Designing a minibinder for a Porphyromonas kinase

How does a small helical protein grip a surface where hydrophobic side chains lie among serines and exposed backbone? Burying nonpolar groups is favorable, but polar groups stripped of water need new hydrogen-bond partners. This is the problem posed by our site on 4-diphosphocytidyl-2-C-methyl-D-erythritol kinase from Porphyromonas.

The target sequence: MILHPHAKINLGLRILRRRPDGYHDIESCMLPIGWADQLTVEIAAEATKESYDSYEIAGLAGELPIERNLIYKAVQLLRAQHPEIPPLQLKLEKQIPTEAGLGGGSADAAYTLLAINDLCRLGLSTAELETLAGELGSDCPFFIQSRSVLVTGRGEVLTPLTMPSALLGKWLLVVKPSIGMSTAEAYRQVTRHPEAEGKLAALLEQPIAQWRELIINDFESVVFAHYPELAALRDTLYHHGALYAAMSGSGTALYGIFADNPLSSVSSSPLATHLADLPVWLERLS

The starting binder, 63 residues long: MTEEEQAQQAHLKLLKKFAGQSPGMPPEVKQLGKESIEYIEKNNPPAEEVAKLLHLYWEKPNQ

All structures and binding outcomes here are computational estimates, and none has been measured. Each design mutates the best binder so far, called the parent sequence.

1. Binder His11 hydrogen-bonds to target Ser269 and touches Ala272, while binder Ala51 rests against target Ser265. Suppose we introduce His11Tyr and Ala51Leu: what happens to binding? It is predicted to improve, and both mutations are kept. Tyr11 bonds to the target's Ser265 backbone, and Leu51 spans Ser264 to Val266. Broader coverage may help, though neither mutation can claim the credit alone.

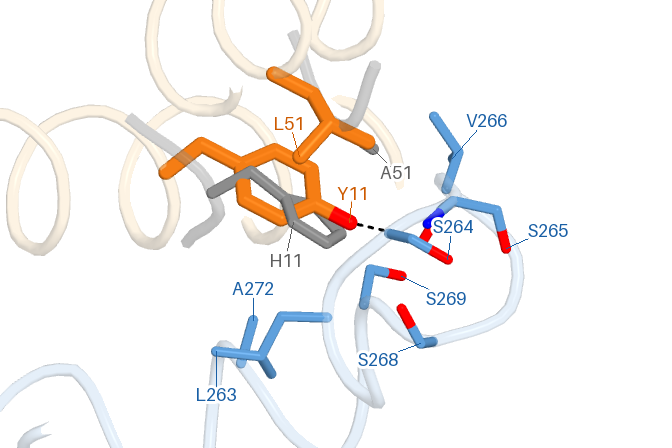
His11Tyr and Ala51Leu, with old side chains gray, new ones orange, and target residues including Ser265, Val266 and Ser269 blue. Only one of the repeated predictions is pictured each time, with dashes for its possible hydrogen bonds; the text counts only contacts that most of the models share.

2. Binder Tyr11 has that backbone bond, and Phe18 lies against target Val280, Trp281 and Leu282. Will Tyr11Phe and Phe18Tyr let the binder engage more strongly? No, less strongly, by prediction, so the parent sequence stays. Phe11 cannot make the bond, and Tyr18 trades its Val280 contact for a bond to the Leu282 backbone. Either hydroxyl change could be responsible.

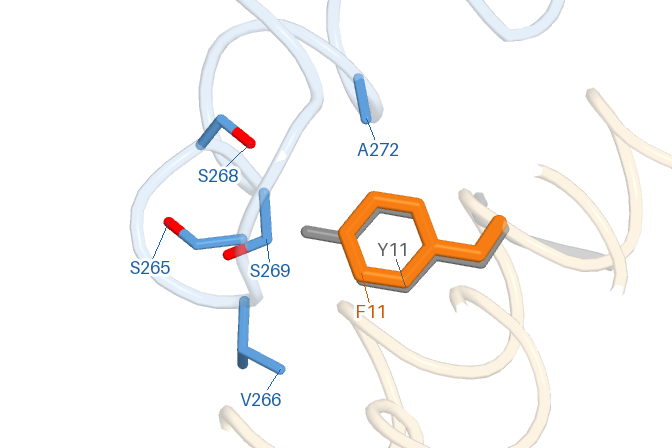
Tyr11Phe beside target Ser265, Val266 and Ser269.

3. Binder Lys13 forms a salt bridge with target Asp277, and Leu51 covers target Ser264 to Val266. Do Lys13Ile and Leu51Met cost us anything? Predicted binding holds about level, and the parent sequence stays. Ile13 loses the bridge but still touches target Ala276, while Met51 keeps leucine's partners. The bridge may therefore be dispensable.

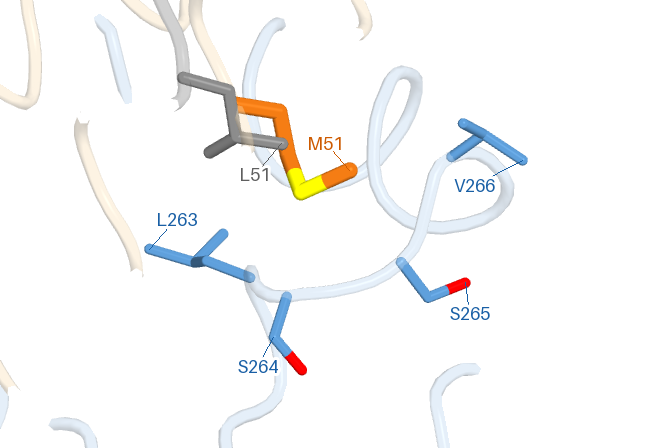
Leu51Met beside target Ser264, Ser265 and Val266.

4. Binder Ala10 sits against target Ala272 and Thr273, and Tyr11 meets target Ser265, Ser269 and Ala272. What would you expect from Ala10Tyr and Tyr11Leu? Expect much weaker binding; neither is kept. Tyr10 touches only Ala272, and Leu11 only target Val266. Crowding at position 10 and the lost tyrosine bond are both plausible causes.

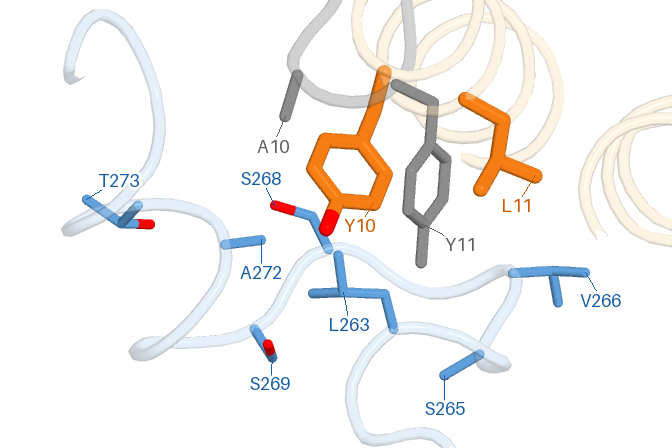
Ala10Tyr and Tyr11Leu near target Val266, Ala272 and Thr273.

5. Binder Leu14 touches target Ala272, and His55 bonds to the target's Ser264 backbone. Would Leu14Lys and His55Asn compromise the hold? Yes, the predicted loss is large, and the pair is dropped. The complex cannot be modelled reliably, so there are no new contacts to interpret. Burying lysine's charge could be costly.

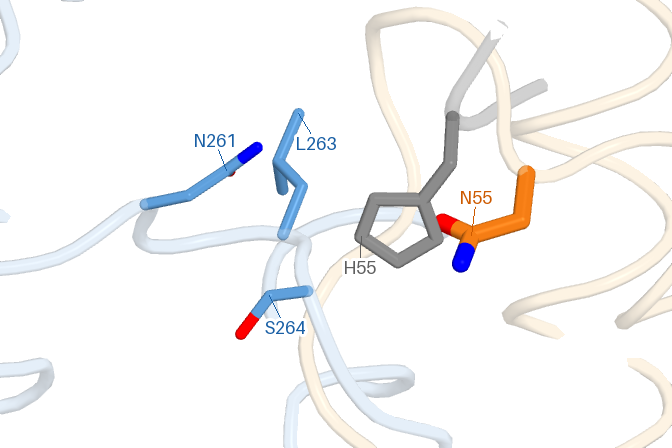
His55Asn laid onto the parent sequence's pose, near target Asn261, Leu263 and Ser264.

6. Binder Ala10 adjoins target Ala272 and Thr273, and Leu51 lies along target Ser264 to Val266. Suppose we make Ala10Leu and Leu51His: what follows? Predicted binding weakens sharply, so the parent sequence stands. Leu10 keeps alanine's partners and His51 bonds to the target backbone, but binder Tyr11 and Leu14 both lose Ala272. Added bulk may disturb how the first helix sits.

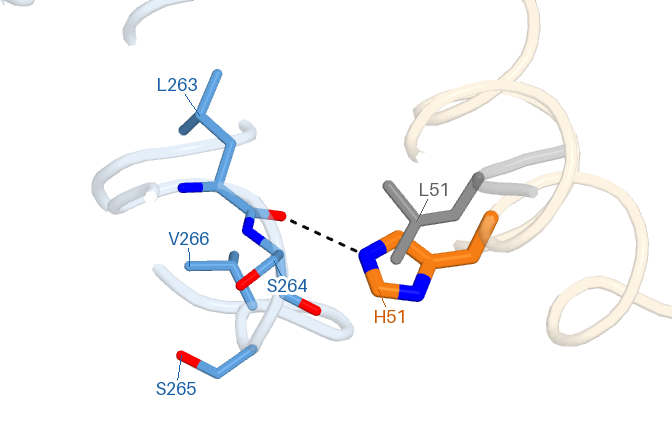
Leu51His beside target Leu263 through Val266.

7. Binder Pro23, in a loop, touches target Gln38, while His55 bonds to target Ser264. Will Pro23Ile and His55Asn strengthen engagement? Yes, the prediction is stronger, and both join the parent sequence. Ile23 also reaches target His4 and Gln95, which may explain the gain, while Asn55 preserves the backbone bond. That Asn55 is tolerated here casts suspicion on Leu14Lys in design 5.

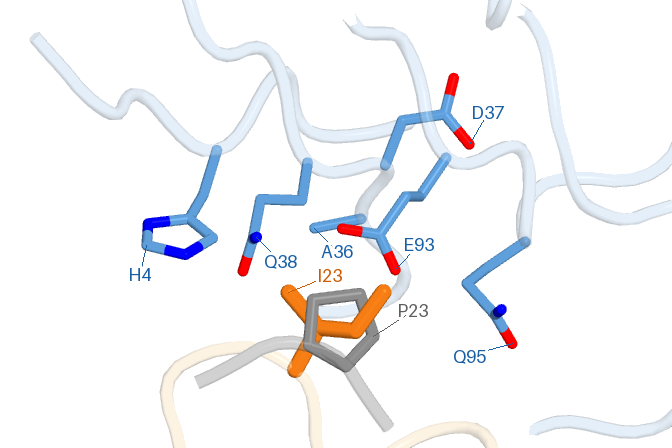
Pro23Ile among target His4, Gln38 and Gln95.

8. Binder Ala7 grazes target Ser269 and Thr273, while Tyr11 leans on Ser269 and Ala272. Do Ala7Asp and Tyr11Asn cost us binding? Yes, predicted binding falls, and neither is kept. Asp7 remains peripheral, and Asn11 loses the bond to target Ser265 and scarcely reaches Ala272. Asparagine is probably too short to stand in for tyrosine.

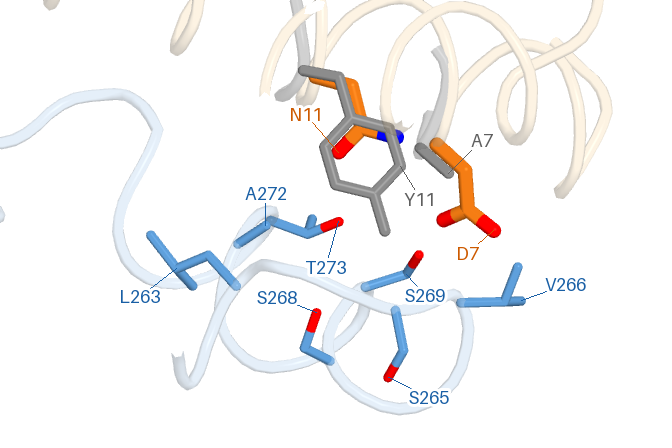
Ala7Asp and Tyr11Asn near target Ser269, Ala272 and Thr273.

9. Binder Leu51 still covers target Ser264 to Val266. What would you expect from Leu51Phe alone? Expect weaker binding, so leucine stays. Phe51 touches the same residues, leaving the loss unexplained by its contacts. Perhaps a rigid ring fits this stretch less comfortably than an aliphatic chain.

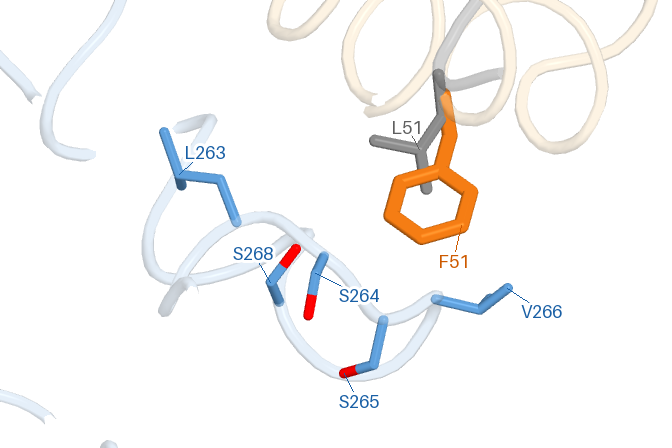
Leu51Phe beside target Ser264, Ser265 and Val266.

10. Binder Ala7 skims target Ser269, Ala10 meets target Ala272 and Thr273, and Leu51 covers target Ser264 to Val266. Would Ala7Thr, Ala10Tyr and Leu51Asn compromise the hold? Yes, severely in the prediction, and all are dropped. The binder shifts: Thr7 and Tyr10 reach Val266, Tyr11 and Leu14 leave Ala272, and Asn51 finds no lasting partner. The bulky Tyr10 may force this rearrangement.

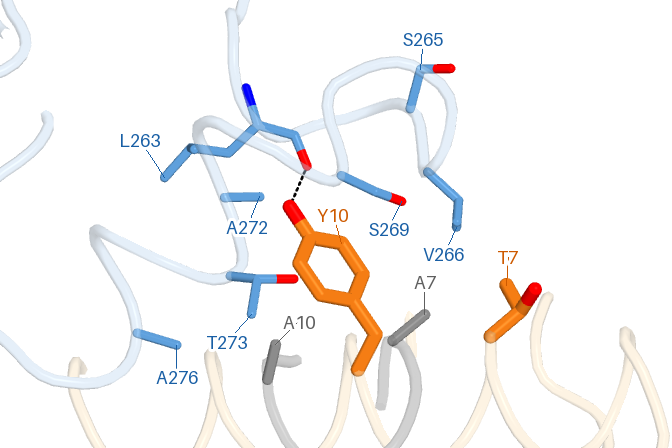
Ala7Thr and Ala10Tyr near target Val266, Ala272 and Thr273.

11. Binder Trp58, in the third helix, contacts target Trp171, Asn261, Leu263 and Leu282. Suppose we introduce Trp58Leu: what happens? Binding is predicted to improve, and the mutation is kept. Leu58 retains only Leu282, but binder Leu14 gains target Leu263 and Leu275, and Tyr11 bonds to target Ser268. The smaller side chain may let the first helix settle more snugly.

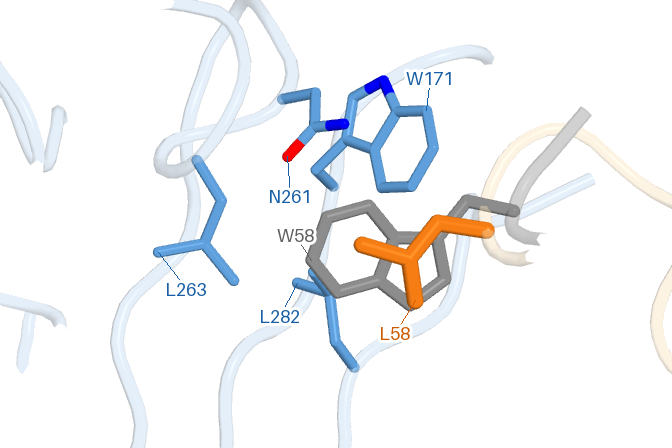
Trp58Leu among target Trp171, Asn261, Leu263 and Leu282.

12. Binder Leu14 now nestles among target Leu263, Ala272, Leu275 and Ala276, and Phe18 meets Leu263 and target Val280 to Leu282. Will Leu14Ala and Phe18Ile strengthen engagement? No, it is predicted to be far weaker, and the parent sequence stays. No dependable bound arrangement emerges. Shrinking both side chains probably hollows out the hydrophobic center of the interface.

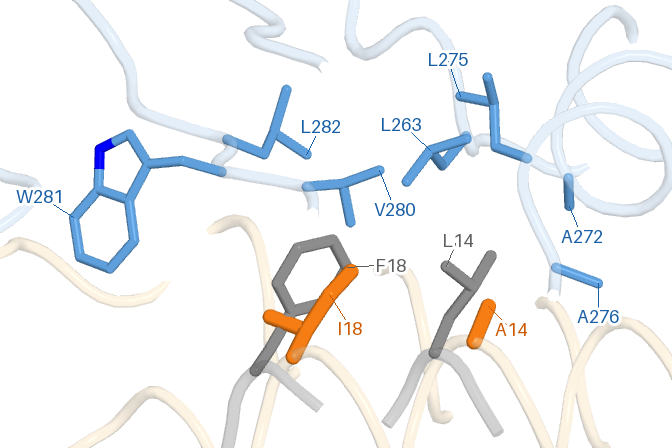
Leu14Ala and Phe18Ile near target Leu263, Leu275, Val280 and Leu282.

13. Binder Glu35 and Leu56, in the second and third helices, make no persistent contact with the target. Do Glu35Asp and Leu56Glu cost us anything? No, predicted binding is about the same, and the parent sequence is retained. The replacements also stay clear of the target, which likely explains why.

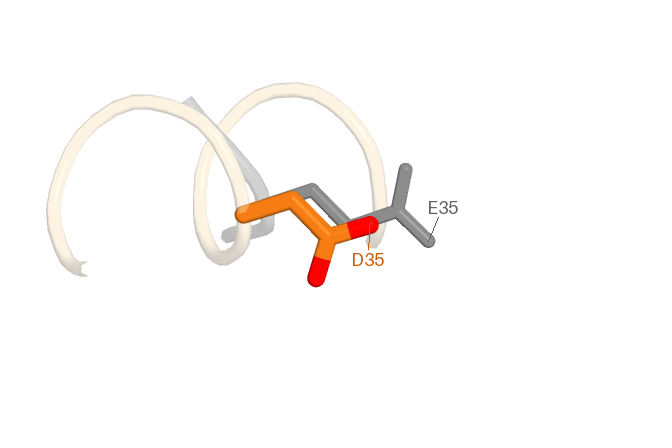
Glu35Asp, with no target residue close enough to draw.

14. Binder Gly20 has a backbone hydrogen bond with target Gln95, while binder Gly24 and Pro61 lack steady partners. What would you expect from Gly20Glu, Gly24Ser and Pro61Ala? Expect stronger binding; all three are kept. Glu20 only brushes Gln95, Ser24 meets target His4, and Ala61 stays unengaged. Binder Asn62, however, now touches target Trp171 and Glu283 and bonds to the Arg284 backbone. Removing proline may let the helix end reach them, though no design isolates this.

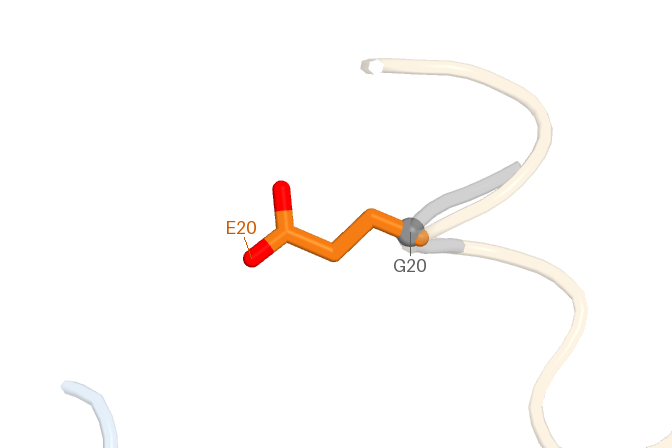
Gly20Glu, with no target residue near enough to be shown.

15. Binder Ala10 still faces target Ala272 and Thr273, and Leu51 touches target Ser265 and Val266. Would Ala10Trp and Leu51Asn compromise the hold? Yes, a large loss is predicted, and neither is kept. Trp10 adds target Ala276, and Asn51 gives up Ser265 but bonds to the target's Leu263 backbone. These contacts hardly explain such a drop; crowding or lost nonpolar cover might.

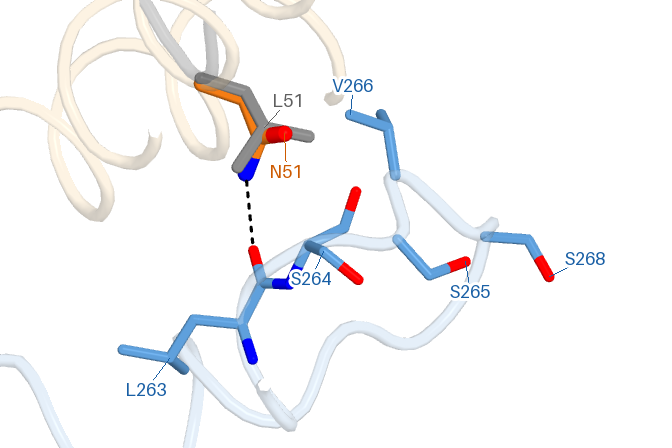
Leu51Asn beside target Leu263, Ser265 and Val266.

The best overall is design 14, predicted to bind far better than the start. It carries His11Tyr, Gly20Glu, Pro23Ile, Gly24Ser, Ala51Leu, His55Asn, Trp58Leu and Pro61Ala.

Its sequence: MTEEEQAQQAYLKLLKKFAEQSISMPPEVKQLGKESIEYIEKNNPPAEEVLKLLNLYLEKANQ

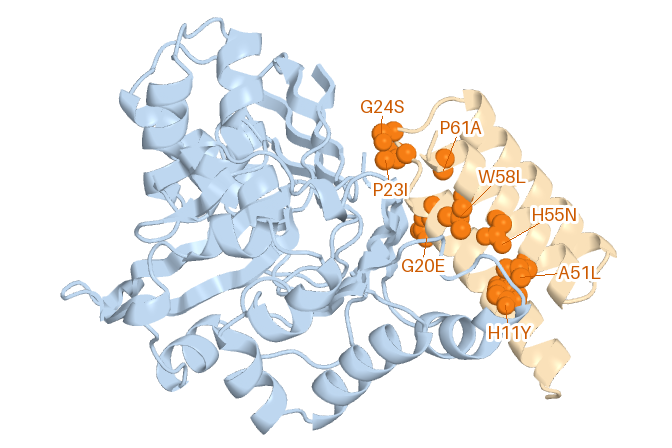
The final complex, with the target pale blue, the binder pale orange, and side chains that differ from the start as orange spheres.

So what does this target want? The predictions favor a first helix with substantial hydrophobic side chains, Leu14 and Phe18, on the target patch around Leu263, Leu275 and Val280. Beside them, they favor a small Ala10 and a Tyr11 that offers both a ring and a hydrogen-bonding hydroxyl. On the binder's third helix, leucine is preferred to the aromatics tried at positions 51 and 58, and methionine appears tolerable at 51. Binder Lys17, Gln21, Asn55 and Asn62 supply polar partners for the target backbone, while Ile23 and Ser24 add contacts from the loop.

The predictions argue against bulk at binder position 10, charge at 14, shrinking 14 and 18, removing the tyrosine at 11, and polar residues at 51, although each of these warnings rests on mutations made in combination.